Substitutions in a nanobody against a tail terminator protein

The target was a tail terminator, a kind of protein that caps the growing tail of a bacteriophage. The site lay mostly along a helical stretch near its N terminus, bordered by a few loop residues and part of a strand.

Target sequence: MATALRPLQTAIYAKLTASPALMSRVSGVYDEVPEPATFPYVSFGAFTEAPSDAHDRQGLEVLVTIHVWSKAPGFGEAYDVFGAVDAALDRVPLAVSGFTDVSISTAEHQAIKDPDPDVRHINAQYRVWLTRNT

Starting nanobody: EVQLVESGGGVVQPGGSLRLSCAASGFTFSTYIMYWYRQAAGIERELIASILRDGSTNYVDSVKGRFTISRDNSENTMYLQMNSLRAEDTGLYYCAAMDELVSPSLHPPQYWGQGTLVTVSS

Backbone model:
Amino acid sequence: MATALRPLQTAIYAKLTASPALMSRVSGVYDEVPEPATFPYVSFGAFTEAPSDAHDRQGLEVLVTIHVWSKAPGFGEAYDVFGAVDAALDRVPLAVSGFTDVSISTAEHQAIKDPDPDVRHINAQYRVWLTRNT
Amino acid sequence: EVQLVESGGGVVQPGGSLRLSCAASGFTFSTYIMYWYRQAAGIERELIASILRDGSTNYVDSVKGRFTISRDNSENTMYLQMNSLRAEDTGLYYCAAMDELVSPSLHPPQYWGQGTLVTVSS
Repeated sequence: MATALRPLQTAIYAKLTASPALMSRVSGVYDEVPEPATFPYVSFGAFTEAPSDAHDRQGLEVLVTIHVWSKAPGFGEAYDVFGAVDAALDRVPLAVSGFTDVSISTAEHQAIKDPDPDVRHINAQYRVWLTRNT
Repeated sequence: EVQLVESGGGVVQPGGSLRLSCAASGFTFSTYIMYWYRQAAGIERELIASILRDGSTNYVDSVKGRFTISRDNSENTMYLQMNSLRAEDTGLYYCAAMDELVSPSLHPPQYWGQGTLVTVSS
């Protein structure tokens, strides 16, 4: 069975990097974060794929983790970046190659305390439903 | 060889209109995200509009409602219709492109044009 992991990451990346609201706030959206990183930025975290029991077993559920990284004082910048990510993704139409009936919505988000006291980190999770073509 | 060639820039009065074009060659145009960036003097380039392969569009708030991005895949050309131009729209306008179907990279967009100058002055 084909997984959604790669085509989903590609589709989310395209949607995020096409957003002027997000791209005006960040140095980039990264799968592999450059060294040194320029703050603020967005990075991909874990993608966790599972079959959906609904329908004909062509359904998939993916939990997508997206990280926001900031070094501004306080969480204002991080929240603004997250707001732009969320506006680009939450309940927005998403075309994923090889899949249909794609939906994406915000599942949860939380601020994470980083060992570097200057770093602000938001862990955002999105729930994605997809149906395999075929 | 990939080429992106912008045209349609010029001098216009406030409230006027311009239509920019970006002629593309050397890649499969229909599978690419196309972008317009703008650079005012002394400022970094900013993304102002984008159009995905499915035709969905995005705009920065400062141009929303005044600018319209479009594409014609049969002509390998992207357009930017700019209406109600303001002095702050003055700058160098760049066409850019990225393959929508490629995995994430560290340096999008992949290709850039040379820019076309838009000057809004009375």

Residues are numbered sequentially along each chain, not by an antibody scheme. Every structure and binding outcome here was computed, not measured. Each variant was made from, and compared with, the best design so far, called the parent.

With M98R in place in CDR3, predicted binding fell sharply. The parent's methionine had rested against the ring of target Y13, whereas the arginine variant could not be placed on the target with confidence. A flexible, nonpolar side chain probably suited that aromatic surface better than a charged one.

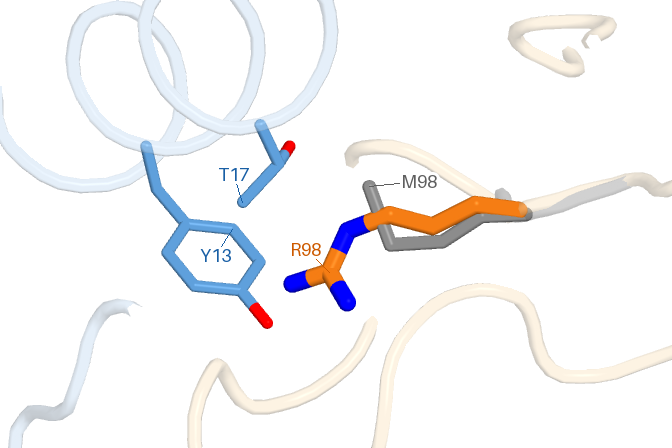
M98R laid onto the parent's pose, with the old side chain gray, the new one orange, and target Y13 and T17 blue. Dashes in these pictures mark polar contacts in a single prediction; only those that persist from model to model count as bonds in the text.

In this binder, I33A in CDR1 together with S103P in CDR3 greatly reduced predicted binding. I33 had packed against target A14, and S103 had only grazed target R6 and T10. The pair removed nonpolar bulk and restricted the loop's backbone, but no reliable complex emerged, and neither substitution could be blamed individually.

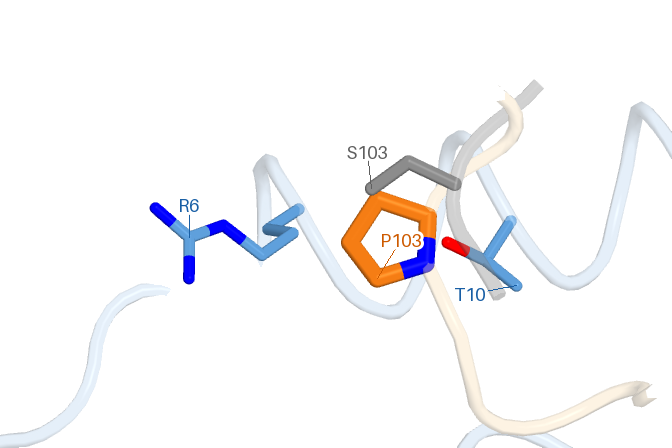
S103P beside target R6 and T10.

Relative to the parent, N58D in CDR2 made the nanobody a poorer predicted binder. The asparagine had hydrogen bonded to the backbone of target A18 and lain against both A18 and P20. Aspartate is similar in size but charged, and lacks the amide's hydrogen bond donor. The variant's placement was too uncertain to show whether either difference mattered.

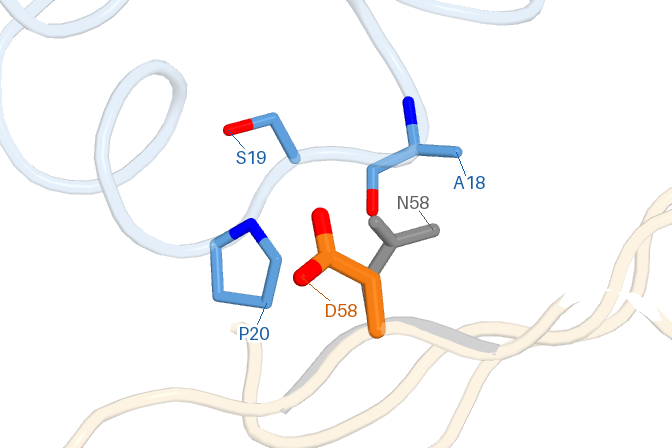
N58D laid onto the parent's pose, near target A18, S19 and P20.

The modeling suggested that S56T, also in CDR2, loosened binding considerably. The serine had made only glancing contact with target K15, and the threonine variant had no dependable bound position. The added methyl group may have crowded the loop, though so light a contact hardly explained so large a loss.

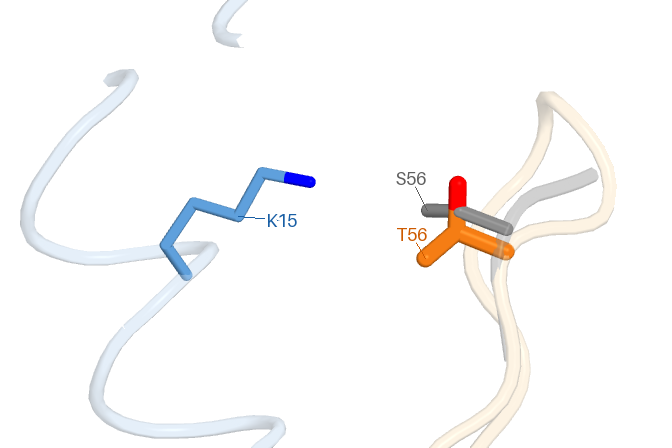
S56T next to target K15.

Combining N58D and S103P rendered the nanobody stickier toward the target in the prediction, and this variant became the parent. D58 stayed against target P20 but gave up the hydrogen bond and packing with target A18, which binder L52 also left. P103, like the serine, only brushed target R6 and T10. Since N58D alone had hurt, the proline evidently helped in this setting, perhaps by stiffening CDR3, although the contacts showed no gain.

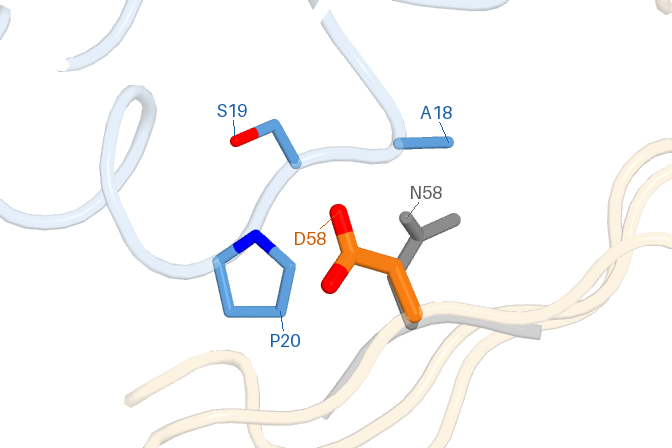
N58D with target A18, S19 and P20.

With S50I in place in CDR2, predicted binding dropped steeply. S50 had sat against target A18 and hydrogen bonded to its backbone, while the variant gave no convincing complex. Isoleucine has no hydroxyl and is considerably bulkier, so it probably both removed the bond and obstructed a close approach.

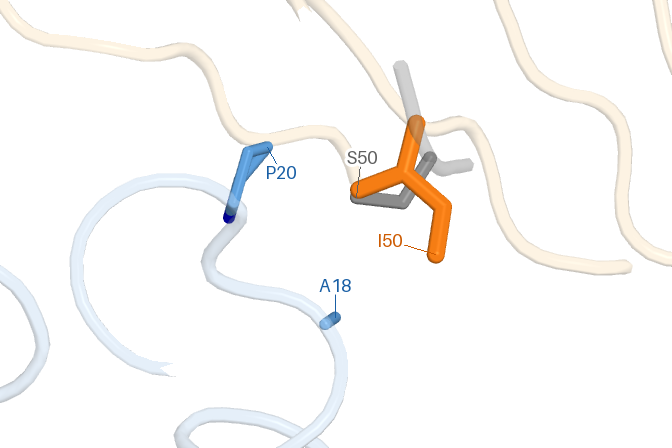
S50I beside target A18 and P20.

In this binder, I33A in CDR1 plus H107E in CDR3 boosted predicted binding, and both were carried forward. I33 had touched target A14 and H107 had leaned on target Y30, but neither replacement kept a lasting contact. Instead, binder Y35 met target A18 and binder L52 met target A14 and A18, while binder P104 lost target D31. The nanobody may have settled differently against the helix. Neither substitution could take sole credit, but I33A, earlier part of a losing pair, was evidently acceptable here.

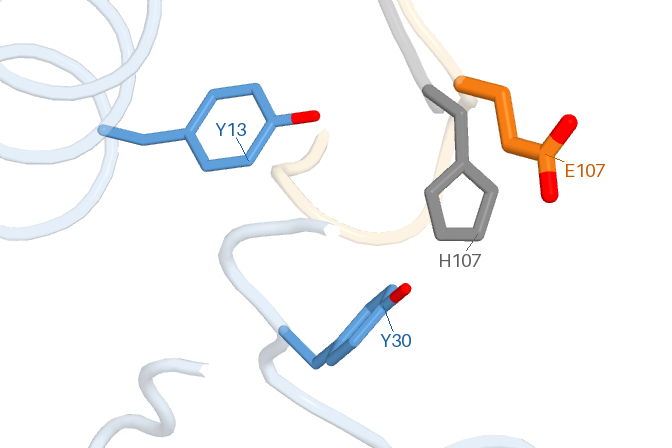
H107E with target Y13 and Y30.

Relative to the parent, P109K in CDR3 made the nanobody a better predicted binder, and it was kept. Neither proline nor lysine engaged the target steadily. Elsewhere, binder P103 settled onto target R6 and binder P104 regained target D31, while binder L52 lost target A14. The benefit was probably indirect: removing a proline frees the backbone, which may have let the preceding part of the loop sit better.

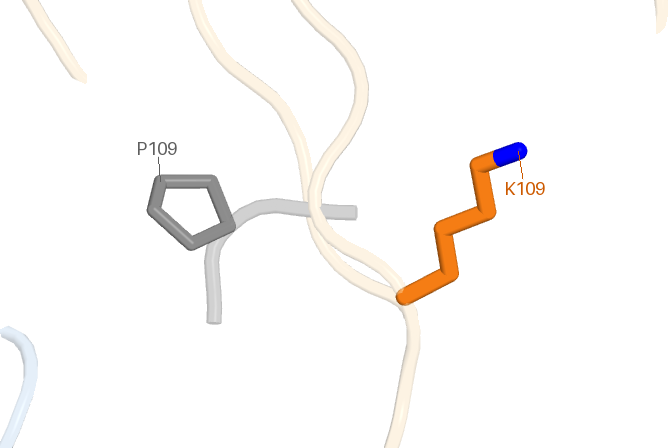
P109K with the old binder laid onto the new pose, and no target residue close enough to draw.

The modeled complex suggested that S50G in CDR2 with P104I in CDR3 loosened binding. Glycine lost the serine's hydrogen bond to the backbone of target A18 and scarcely reached that residue. Isoleucine preserved the proline's contacts with target Q9, Y13 and D31, and binder L52 picked up target A14. The missing serine was the more visible cost, although lost proline rigidity could also have contributed.

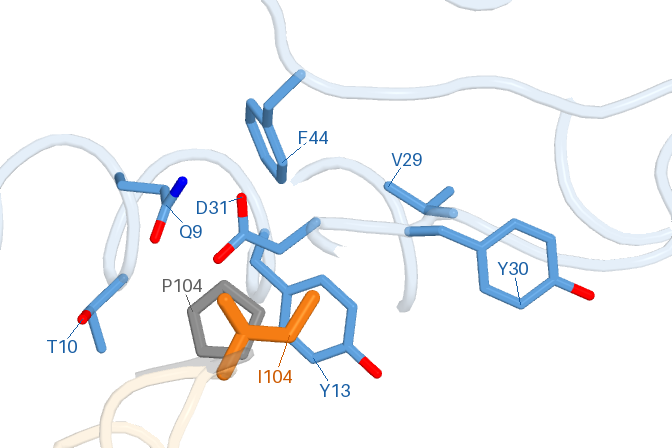
P104I among target residues including Q9, Y13, D31 and F44.

Together, Y35S in CDR1 and P104R in CDR3 rendered the nanobody less sticky in the prediction. Y35 had covered target A18, and P104 had nestled against target Q9, Y13 and D31. Neither replacement held a steady contact, even though arginine might have been expected to pair with the acidic D31. A new contact between binder L106 and target E32 apparently did not make up for the packing lost in both places.

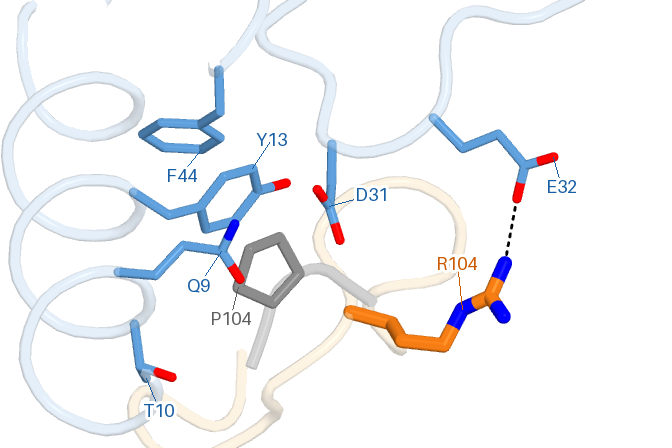
P104R near target residues including Q9, Y13, D31 and E32.

With P104A and S105M in place in CDR3, predicted binding fell. Alanine retained target Y13 but no longer reached target Q9 or D31. The methionine packed against D31, which the serine had only skimmed. Reaching that residue from next door seemed a poor exchange for the proline's broader fit, though the two effects were not separated.

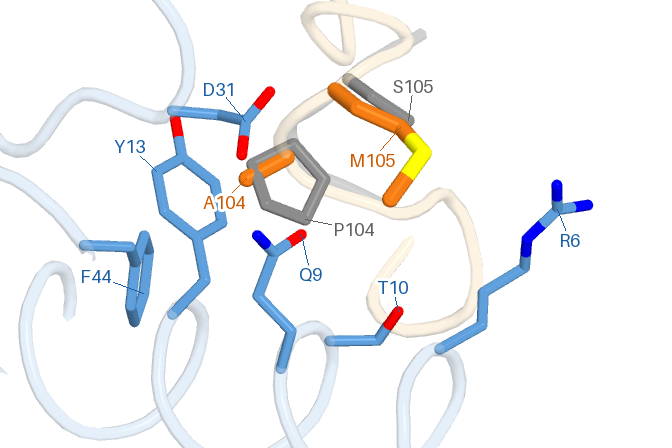
P104A and S105M with target residues including Q9, Y13 and D31.

In this binder, D54M in CDR2 strongly reduced predicted binding. Both side chains lay against target A95, and binder L52 gained target A14, so the contacts did not explain the loss. One possibility was that aspartate, short, polar and common in turns, supported the loop better than a long nonpolar side chain.

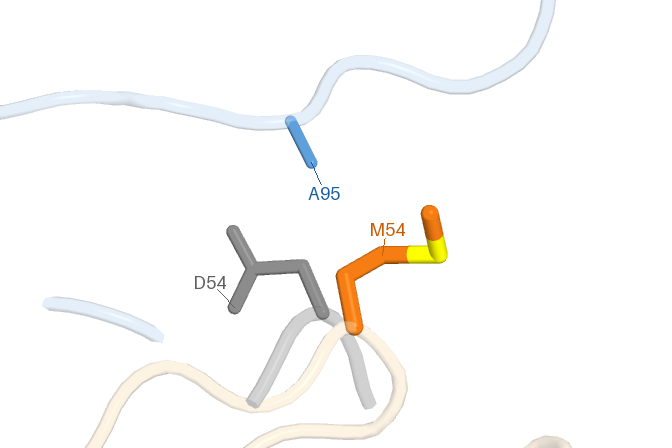
D54M beside target A95.

Relative to the parent, P103I in CDR3 made the nanobody a poorer predicted binder. The proline had rested on target R6, whereas isoleucine reached target Q9, T10 and Y13. Binder L52 also gained target A14, but binder P104 lost target Q9 and D31, and binder S56 lost its hydrogen bond to target K15. The larger side chain seemed to win its contacts by displacing its neighbor and shifting the interface.

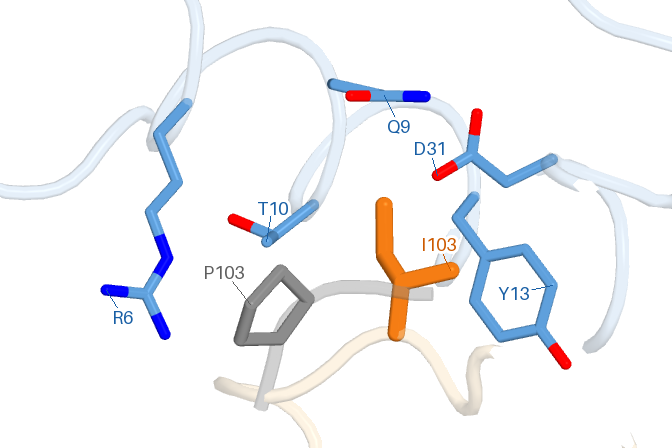
P103I with target R6, Q9, T10, Y13 and D31.

The modeling suggested that S50D and Y59F, both in CDR2, greatly loosened binding. S50 had bonded to the backbone of target A18, while Y59 had only brushed target P20. No trustworthy arrangement was found for the variant. Burying a charge where the serine hydroxyl had fitted was a plausible cause, but removal of the tyrosine hydroxyl was not tested alone.

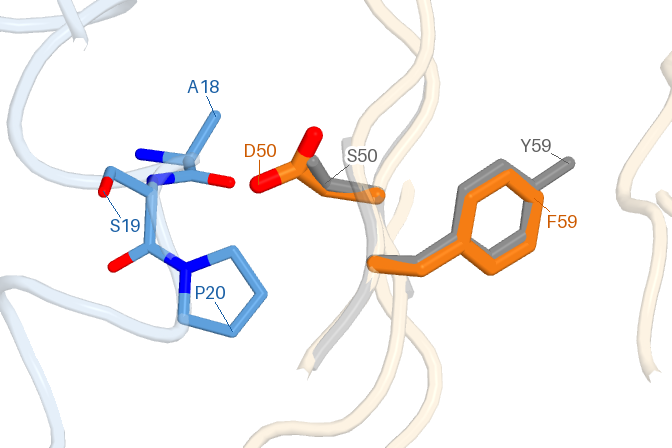
S50D and Y59F laid onto the parent's pose, near target A18, S19 and P20.

Pairing Y35E in CDR1 with E100L in CDR3 rendered the nanobody far less sticky in the prediction, and left its position on the target unresolved. Y35 had packed against target A18, and E100 against target A14. Glutamate was probably a poor substitute for an aromatic ring beside alanine's methyl group. Leucine might seem a natural partner for alanine, but its own effect could not be read from this pair.

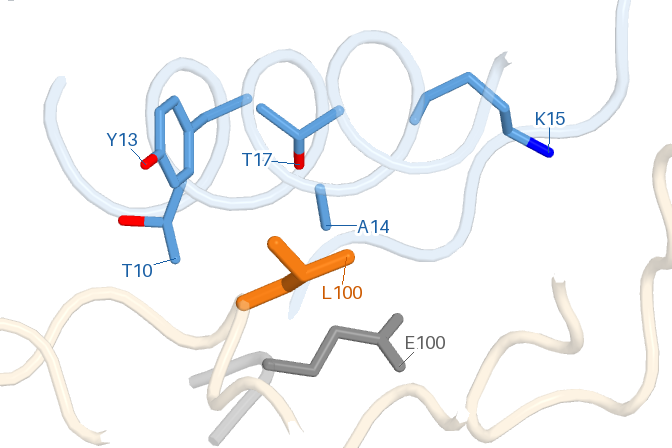
E100L laid onto the parent's pose, near target residues including Y13, A14 and K15.

With L52R in place in CDR2, predicted binding fell a long way. The leucine had lain against target K15 and A18, and the variant could not be positioned reliably. Arginine would bring extra length and a positive charge close to that lysine, so crowding and repulsion were both reasonable explanations.

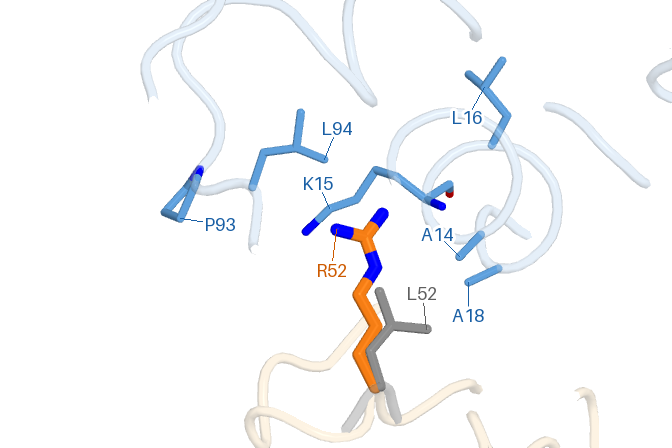
L52R laid onto the parent's pose, near target residues including A14, K15 and A18.

In this binder, S50Y in CDR2 with P103F in CDR3 severely reduced predicted binding. S50 had fitted against target A18 and bonded to its backbone, and P103 had met target R6. With large aromatic rings at both positions, no credible complex formed. Crowding was a likely reason, in keeping with the earlier losses from isoleucine at either position.

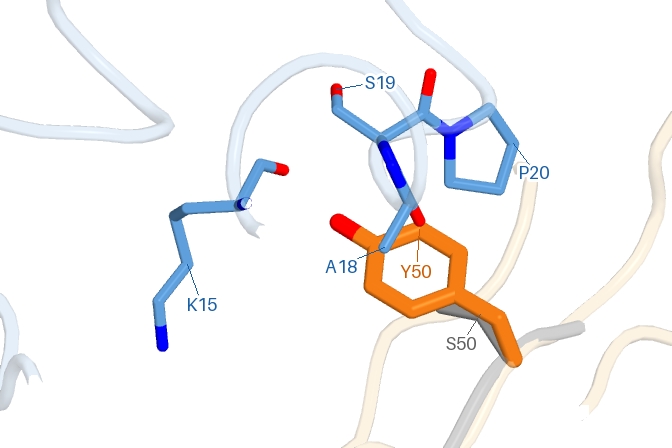
S50Y laid onto the parent's pose, near target K15, A18, S19 and P20.

The best design overall was the variant that introduced P109K, which also carried I33A, N58D, S103P and H107E. It was predicted to bind far better than the starting nanobody, and its interface was modeled with confidence.

Final nanobody: EVQLVESGGGVVQPGGSLRLSCAASGFTFSTYAMYWYRQAAGIERELIASILRDGSTDYVDSVKGRFTISRDNSENTMYLQMNSLRAEDTGLYYCAAMDELVPPSLEPKQYWGQGTLVTVSS

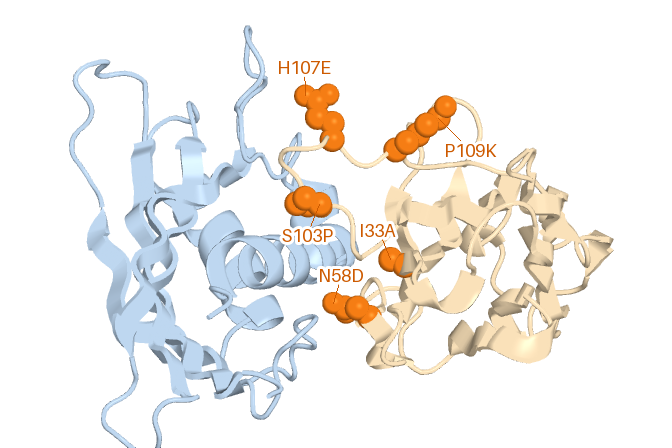
The whole final complex, with the target pale blue, the binder pale orange, and side chains that differ from the start as orange spheres.

The predictions favored a binder that fitted closely around target A18 and P20. That meant a small hydrogen bonding serine at binder position 50, accompanied by aromatic Y35 and nonpolar L52. Framework L47 spanned target A18, P20 and M23, while binder D58 and V60 also met P20. Short polar side chains were preferred nearby, with binder S56 bonding to target K15 and binder D54 resting on target A95.

In CDR3, the favored arrangement put nonpolar M98 against target Y13, E100 against target A14, and compact prolines at 103 and 104 against target R6, Q9, Y13 and D31. Binder A33, E107 and K109 belonged to the best design without steady contacts of their own, and the substitutions at 33, 58 and 103 appeared in both winning and losing variants, so they needed judging in combination. The predictions argued against bulk or charge at binder position 50, arginine at 52 or 98, methionine at 54 and threonine at 56, and every variant that gave up Y35, P103 or P104 fared worse.